Researcher: How does a nanobody grip a helical surface where tryptophans and leucines lie among glutamates and glutamines? It has to cover the greasy side chains without stranding the polar ones. The target is a DUF4158 domain-containing protein from Bacillaceae.

The target sequence: MKRNWNQNELDEHFSLLPNENHLVLSKKTSANCIGFAVILKYFQQEAQFPNKKQDVPKEVVQHLANQVDASVEDFFDNYGWGGKERSYTEHRKAIRNLFGFRELTANDNHLFAEWLGEQVQFTHDIDYLKNQAYSLFRTWKVEPPSVGSLRRMIESAVDHFEKSLYKMTYQQLPPKTCSRLDALLESYAHEVSPEGFEEEFHKEKESDILTFRQLLSSPSKPSGFWCKNFRAIASNL

The starting nanobody: QVQLVESGGGLVQAGGSLRLSCAASGSTFSRRIMGWYRQAPGKQRELVAAIFSSGNIYYADSVKGRFTLSRDNAKNTVYLQMNSLKPEDTAVYYCNVNLNSAYWGQGTQVTVSS

Folding the sequences together gives this model.
């Protein structure tokens, strides 16, 4: 959610409608009234719940607090937050049902992973992928995964694509080409110089000299050594 | 550049059937993710069905068992067979490539009378 809202935007986006006002004011405490109103209007805007109370701009909380005759402190200090809080859990469930949203299932995760597999063929821009993912979940009417979980899923999809690309490239190469590439990689390891290579090699075992086949089939690229070696090989082809 | 052309909408009585078509032109979208969305007046656009590159198909809970999505890769066309139509299925139906919020066809109106 953006951090700054002018009064016209607050009036347009964060004013309780008559039917919403009835539902909000049915809560038995000032903390529950403002708590419900805040997460209701946040979900209406974002199609997800805030991860923490501070995700909601104070001016939005104040605008809603005025409408339900509560204080900003009733929300930040007194409204129970998290999965252990029964009211919070019940409020989230009620709001999901009000907007026709459901919780993410294992099948939804499988389809989302397929969708990410398509997107990463065209872009590796993490922020773009995040924005498109939130748009997707909104139209699926599914509560998205946490921000941290979503980022890990995107990064995993990018990594998986890179590994698949390397594997397919290797499988299409003739054995003679693979041997030439292995010879170039071995020659590059000696040209990086015994000092430079041995410095990185002292951090890694001497037996870690790689063939091109091993390089392409490696599950990860944890250091710049891998990137430098691969670019050097590509430059000499 | 991809152009999407939806067709097959119209007026039908409750319990009736319609078949929507979406043809892609200008480039090949074989094995791309293709989906159908709908938007009723005053409601947000929702995903109705999508066919994935693997052949896996998503259906919204509201249409499962009534709607069938299929693909003809030779014609770059997807079809949405809509059976047992209800008044709540009344909407503009949009075809979409890759389930991307930036790419929409013009839509086709489906109206289900009671």
């Amino acid at each position: 959610m953006k951090r700054n809202w002018n009064q016209n935007e607050l009036d347009e986006h964060f004013s309780l409608l008559p039917n919403e006002n009835h539902l909000v004011l049915s809560k038995k405490t000032s903390a529950n009234c403002i708590g419900f109103a805040v997460i209701l209007k946040y979900f209406q805007q974002e199609a997800q719940f805030p991860n923490k109370k501070q995700d909601v701009p104070k001016e939005v909380v104040q605008h809603l607090a005025n409408q339900v005759d509560a204080s900003v402190e009733d929300f930040f200090d007194n409204y129970g937050w998290g999965g252990k809080e029964r009211s919070y859990t019940e409020h989230r469930k009620a709001i999901r049902n009000l907007f026709g949203f459901r919780e993410l299932t294992a099948n939804d995760n499988h389809l989302f992973a397929e969708w990410l597999g398509e997107q990463v063929q065209f872009t590796h821009d993490i922020d773009y992928l995040k924005n498109q993912a939130y748009s997707l979940f909104r139209t699926w009417k599914v509560e998205p995964p946490s921000v941290g979980s979503l980022r890990r899923m995107i990064e995993s999809a990018v990594d998986h694509f890179e590994k698949s690309l390397y594997k397919m490239t290797y499988q299409q190469l003739p054995p003679k080409t693979c041997s030439r590439l292995d010879a170039l990689l071995e020659s590059y390891a000696h040209e990086v110089s015994p000092e430079g290579f041995e410095e990185e090699f002292h951090k890694e075992k001497e037996s870690d000299i790689l063939t091109f086949r091993q390089l392409l089939s490696s599950p990860s690229k944890p250091s710049g050594f891998w990137c430098k070696n691969f670019r050097a090989i590509a430059s000499n082809l | 550049q991809v152009q999407l052309v939806e067709s097959g909408g119209g007026l039908v009585q409750a319990g009736g059937s319609l078949r929507l078509s979406c043809a892609a032109s200008g480039s090949t979208f074989s094995r791309r993710i293709m989906g159908w969305y709908r938007q009723a007046p005053g409601k947000q656009r929702e995903l109705v069905a999508a066919i994935f590159s693997s052949g896996n198909i998503y259906y919204a809970d509201s249409v499962k068992g009534r709607f069938t999505l299929s693909r003809d890769n030779a014609k770059n066309t997807v079809y949405l067979q809509m059976n047992s139509l209800k008044p709540e299925d009344t909407a503009v139906y949009y075809c979409n490539v890759n389930l991307n919020s930036a790419y929409w066809g013009q839509g086709t109106q489906v109206t289900v009378s009671s």

Modeller: All structures and outcomes here come from computation, not from measured binding. Numbering runs sequentially along each chain, rather than by an antibody scheme.

Researcher: What does p.Ser54Asp do in the binder's CDR2?

Modeller: It is predicted to be strongly deleterious. Ser54 hydrogen-bonds to target Glu114, whereas the variant cannot be placed reliably on the target. Aspartate probably replaces a hydrogen-bond donor with a charge that repels the glutamate.

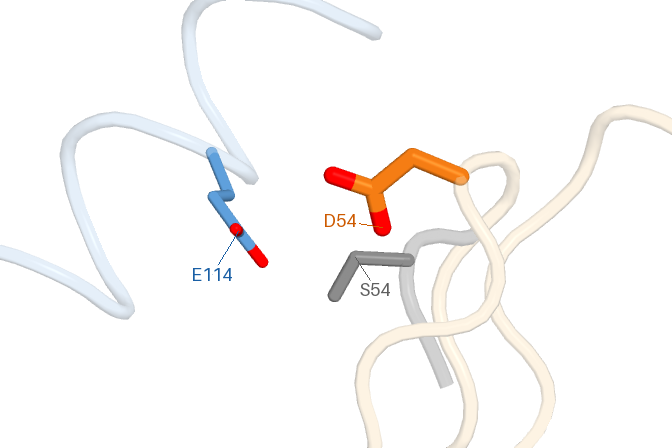
The p.Ser54Asp edit beside target Glu114, with the old side chain gray, the new one orange and the target blue. Only one of the repeated predictions is pictured each time, with dashes for its possible hydrogen bonds; a bond that most other predictions lack is treated as absent in the text.

Researcher: And p.Phe52Arg, in the same loop?

Modeller: A large predicted loss. Phe52 rests against target Leu111 and Glu114, and with arginine no dependable binding mode emerges. Although arginine could pair with a glutamate, it is presumably a poor substitute for the ring beside the leucine.

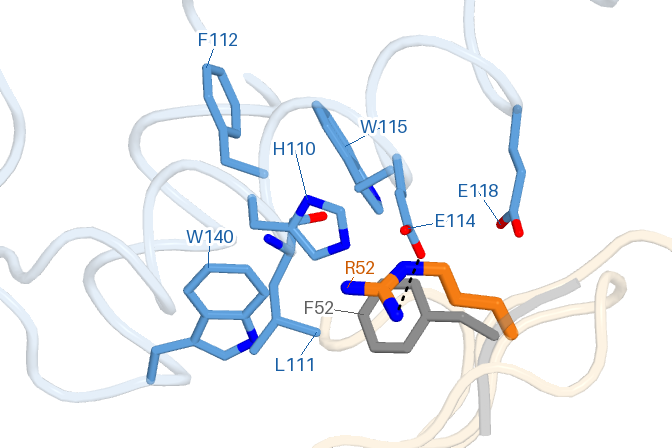
The p.Phe52Arg edit with target Leu111, Glu114, Trp115 and nearby residues.

Researcher: What about p.Leu99Ala in CDR3?

Modeller: That variant is predicted to bind far more weakly. Leu99 lies against target Trp115 and Leu136, and with alanine the docking becomes uncertain. A methyl group may be too short to reach that surface. The starting design remains the current lead.

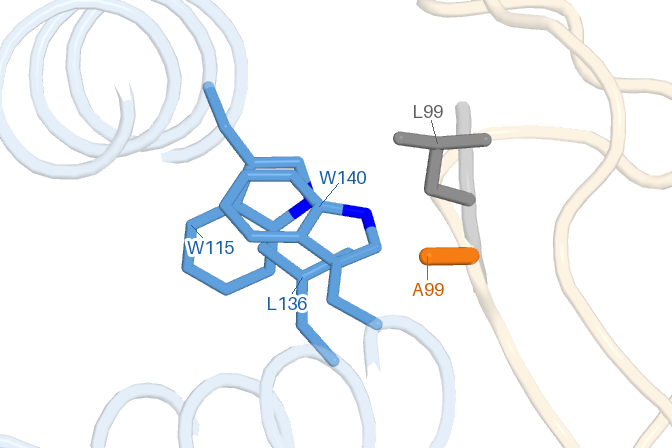
The p.Leu99Ala edit with target Trp115, Leu136 and Trp140.

Researcher: How does p.Tyr58Leu fare in CDR2?

Modeller: The predicted effect is positive. Tyr58 touches target Leu111, while leucine touches both Leu111 and Trp140. A wholly nonpolar side chain seems to suit this hydrophobic patch better than a phenol does. The edit is carried forward, and this variant becomes the current lead.

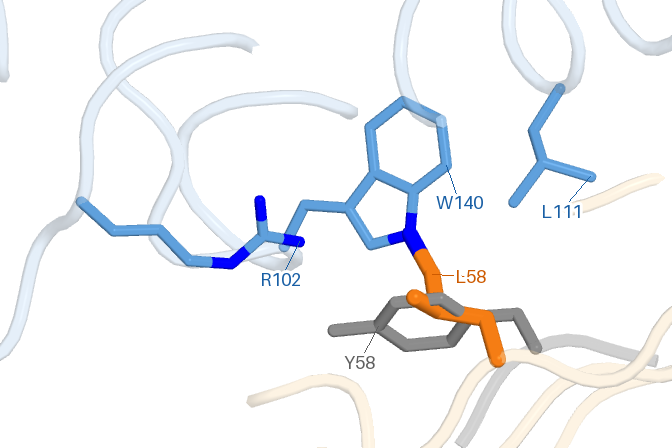
The p.Tyr58Leu edit with target Arg102, Leu111 and Trp140.

Researcher: On that background, what does p.Leu99Met do?

Modeller: It is predicted to be neutral. Methionine keeps the contacts with target Trp115 and Leu136 and reaches Trp140, but the backbone hydrogen bond Leu99 makes to Trp115 in the current lead disappears. Elsewhere, binder Asp61 gains a salt bridge to target Arg102, while binder Ser53 and Ser101 lose hydrogen bonds. These shifts may cancel, and Leu99 stays.

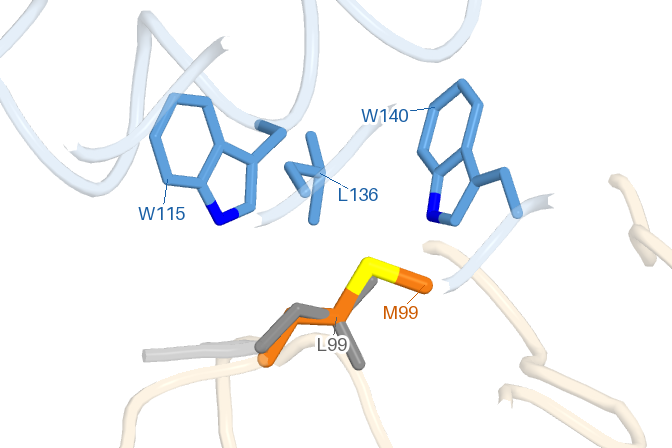
The p.Leu99Met edit with target Trp115, Leu136 and Trp140.

Researcher: What happens with p.Phe52Leu?

Modeller: The predicted effect is strongly negative. Phenylalanine's packing against target Leu111 and Glu114 gives way to a complex with no trustworthy arrangement. Since both leucine and arginine fare badly, I infer that the broad, flat ring matters and hydrophobicity alone is insufficient.

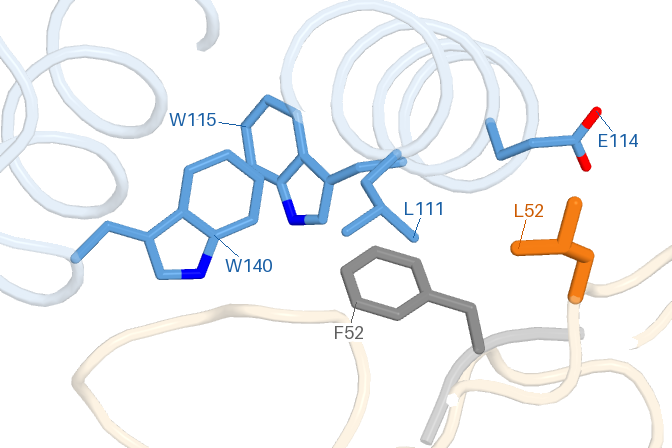
The p.Phe52Leu edit with target Leu111, Glu114, Trp115 and Trp140.

Researcher: And p.Leu99Asn in CDR3?

Modeller: There is no clear predicted change, so leucine is retained. Asparagine still touches target Leu136 but gives up Trp115. Among other shifts, binder Arg32 gains a salt bridge to target Glu118, which may compensate. Position 99 apparently tolerates polarity if the side chain reaches Leu136.

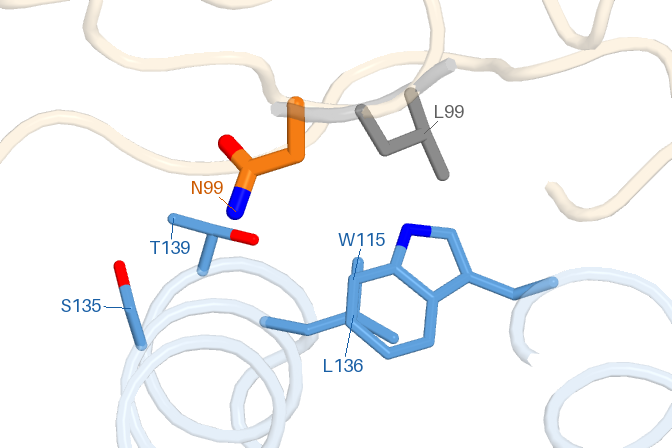
The p.Leu99Asn edit with target Trp115, Ser135, Leu136 and Thr139.

Researcher: What does p.Leu58Phe give?

Modeller: It is predicted to bind about as tightly as the current lead, which stands. Phenylalanine covers target Leu111 and Trp140 just as leucine does, while nearby hydrogen bonds reshuffle. A ring therefore seems acceptable, suggesting that the original tyrosine's drawback is its hydroxyl.

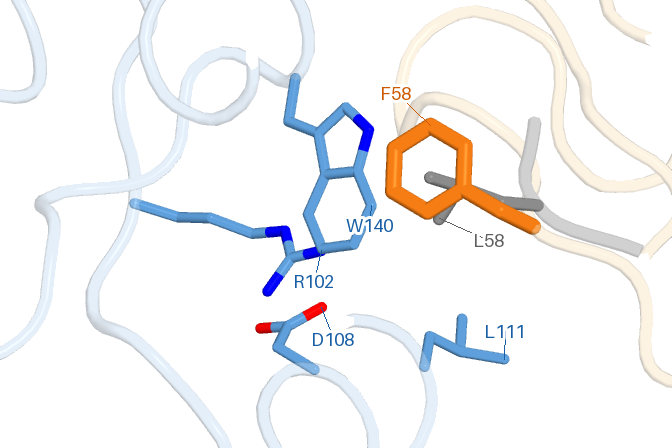
The p.Leu58Phe edit with target Arg102, Asp108, Leu111 and Trp140.

Researcher: How about p.Ser101His in CDR3?

Modeller: The predicted effect is neutral. Serine hydrogen-bonds to target Gln132, whereas histidine bonds to Ser135 and leans against Ser135 and Thr139. Binder Leu99 and Asn100 lose hydrogen bonds to target Trp115 and Gln119 respectively, perhaps offsetting the added packing. The edit is not kept.

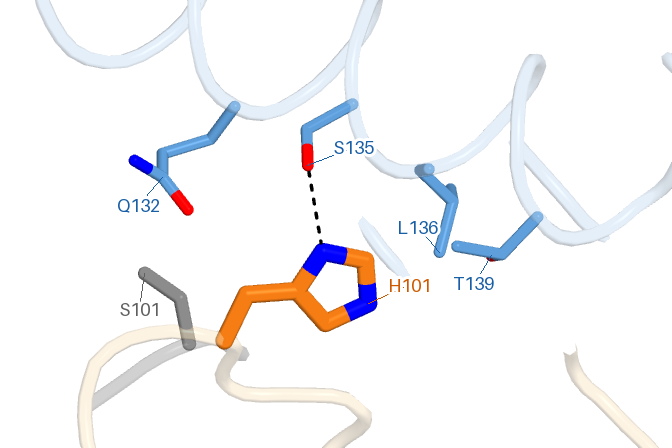
The p.Ser101His edit with target Gln132, Ser135, Leu136 and Thr139.

Researcher: And next door, p.Asn100Leu?

Modeller: Neither a predicted gain nor a loss, so Asn100 stays. Its amide hydrogen-bonds to target Gln119 and Tyr128. Leucine cannot do that and settles against Ser135 and Leu136 instead, while binder Ser101 lets go of target Gln132. Packing appears to stand in for polar contacts here.

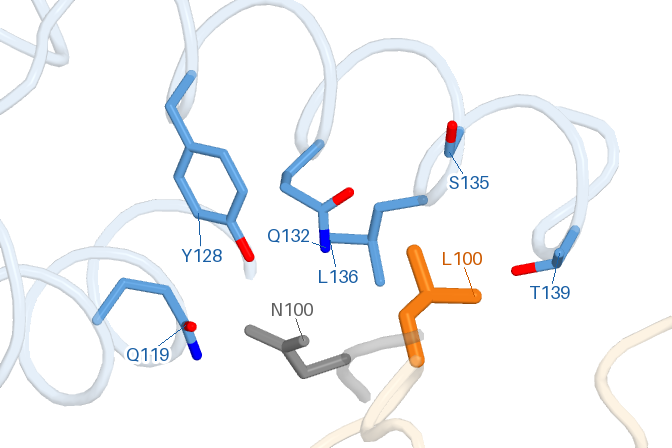
The p.Asn100Leu edit with target Gln119, Tyr128, Ser135, Leu136 and nearby residues.

Researcher: Back in CDR2, what does p.Ser54Tyr do?

Modeller: It is predicted to be severely deleterious. In the current lead, Ser54 holds target Glu114 through both side-chain and backbone hydrogen bonding, and with tyrosine the nanobody finds no convincing placement. Tyrosine has a hydroxyl too, but much farther from the backbone. Together with the aspartate result, this suggests a need for a small, uncharged donor.

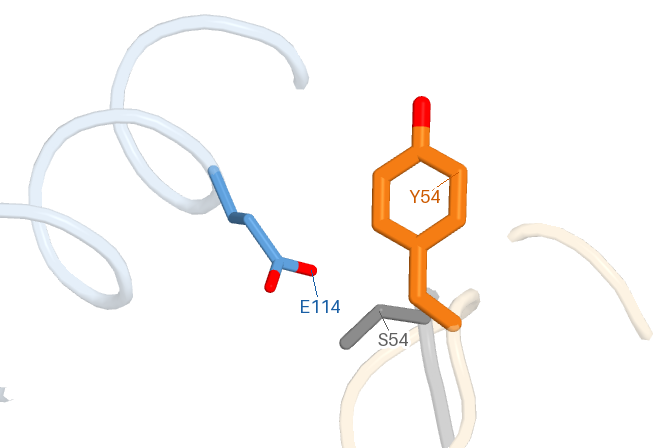
The p.Ser54Tyr variant laid onto the earlier design's pose, beside target Glu114.

Researcher: What is the outcome of p.Leu99Glu?

Modeller: Predicted binding is essentially unchanged, and the current lead holds. Glutamate loses target Trp115, keeps Leu136 and adds a hydrogen bond to Thr139, while binder Asn98 and Asn100 lose their bonds to target Gln119. Methionine, asparagine and glutamate all reach Leu136, so length may count more than polarity. The comparison with alanine is imperfect, because that variant still has Tyr58.

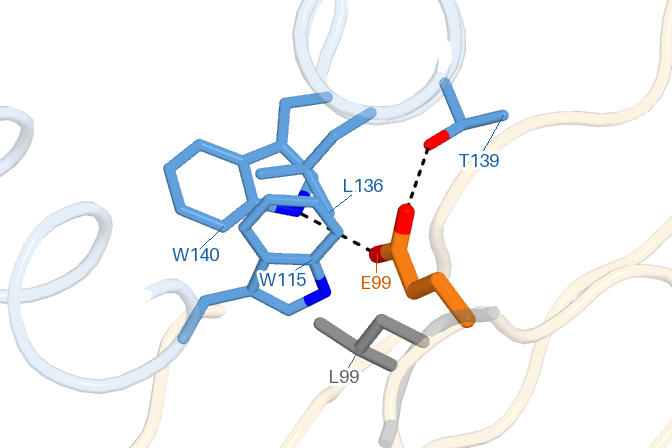
The p.Leu99Glu edit with target Trp115, Leu136, Thr139 and Trp140.

Researcher: What about p.Asn98Gly, also in CDR3?

Modeller: A predicted gain. Glycine keeps the backbone hydrogen bonds that asparagine makes to target Trp115 and Gln119. The differences lie elsewhere, around target Glu118: binder Arg32 packs and forms a salt bridge with it, binder Ile33 gains a backbone hydrogen bond, and binder Ser53 loses its bond. Removing the side chain may let CDR1 settle closer, though the same salt bridge also appears in the neutral p.Leu99Asn variant and may not be the whole explanation. This variant becomes the current lead, carrying p.Tyr58Leu + p.Asn98Gly.

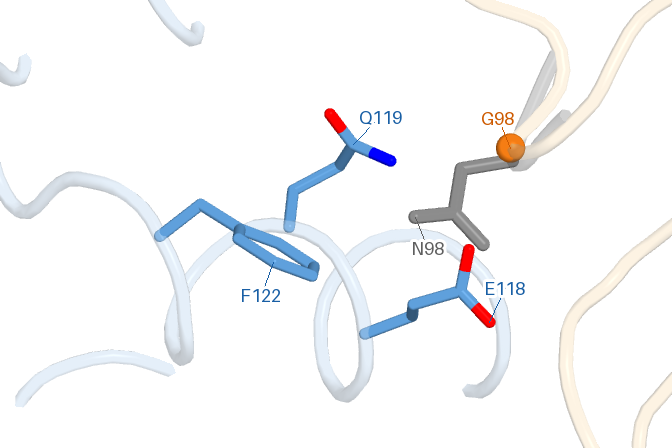
The p.Asn98Gly edit with target Glu118, Gln119 and Phe122.

Researcher: Does p.Ile57Thr in CDR2 change anything?

Modeller: It is predicted to be neutral and is not carried forward. Neither isoleucine nor threonine makes a persistent contact with the target, which probably explains why the added polarity matters little.

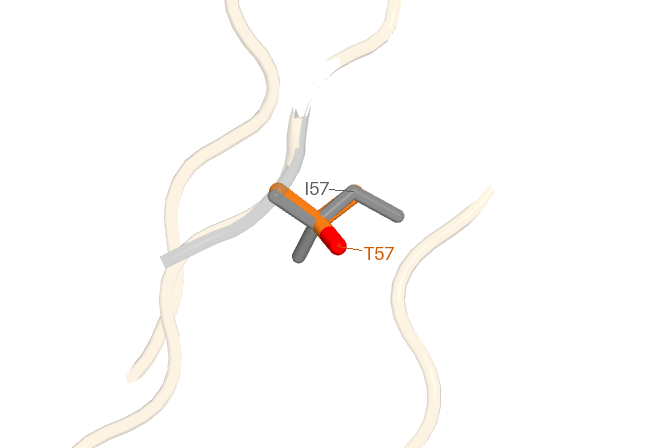
The p.Ile57Thr edit, with no target residue close enough to be drawn.

Researcher: And p.Ala102Gln in the binder's CDR3?

Modeller: The predicted effect is negligible, so alanine stays. It has no lasting contact with the target, while glutamine reaches target Tyr128, lying against it and forming a hydrogen bond. The contacts do not explain why this brings no benefit.

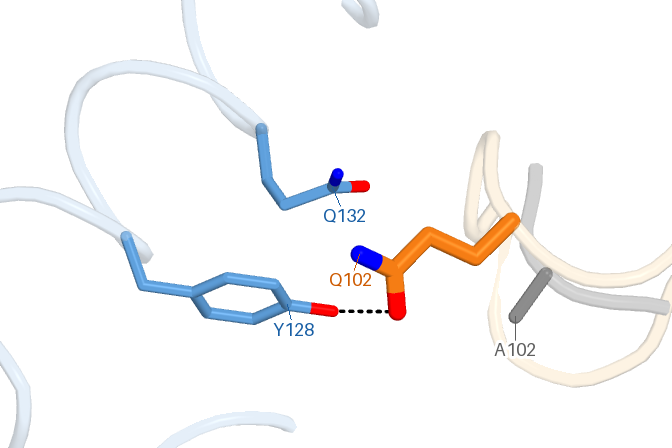
The p.Ala102Gln edit with target Tyr128 and Gln132.

Researcher: Which design comes out best overall?

Modeller: The one with p.Tyr58Leu + p.Asn98Gly. It is predicted to bind far more tightly than the starting nanobody, and its interface is modelled with confidence.

Its sequence is: QVQLVESGGGLVQAGGSLRLSCAASGSTFSRRIMGWYRQAPGKQRELVAAIFSSGNILYADSVKGRFTLSRDNAKNTVYLQMNSLKPEDTAVYYCNVGLNSAYWGQGTQVTVSS

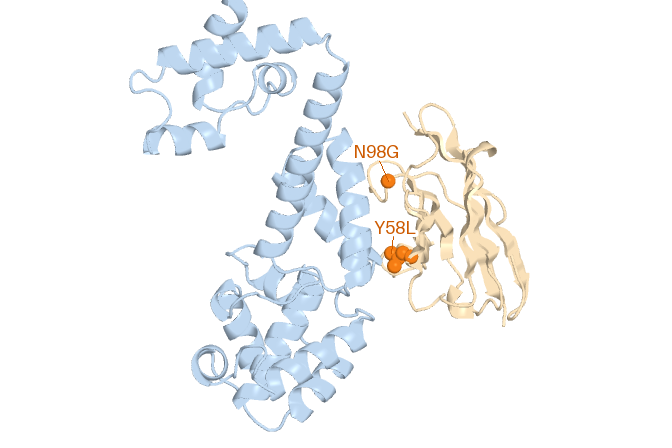
The whole final complex, with the target pale blue, the binder pale orange and the side chains that differ from the start as orange spheres.

Researcher: So what does this target want from a binder?

Modeller: The predictions favor a CDR2 that covers the target's hydrophobic patch while satisfying the glutamate beside it. That means phenylalanine at binder position 52 against target Leu111 and Glu114, serine at 54 bonding to Glu114, and leucine or phenylalanine at 58 over Leu111 and Trp140. In CDR3, they favor glycine at 98, with its backbone bonded to target Trp115 and Gln119, and a side chain at 99 long enough to reach Leu136.

Other binder residues support the modelled interface, though no variant tests them. Arg32 and Ile33 engage target Glu118, Asn56 bonds to Glu114, and framework Tyr37 and Leu47 meet Thr139, while Asp61 pairs with target Arg102.

Binder positions 57, 100, 101 and 102 tolerate the edits tried, and new contacts there bring no predicted gain. The predictions argue against removing the ring at 52, putting acid or bulk at 54, keeping tyrosine at 58, or shortening 99 to alanine.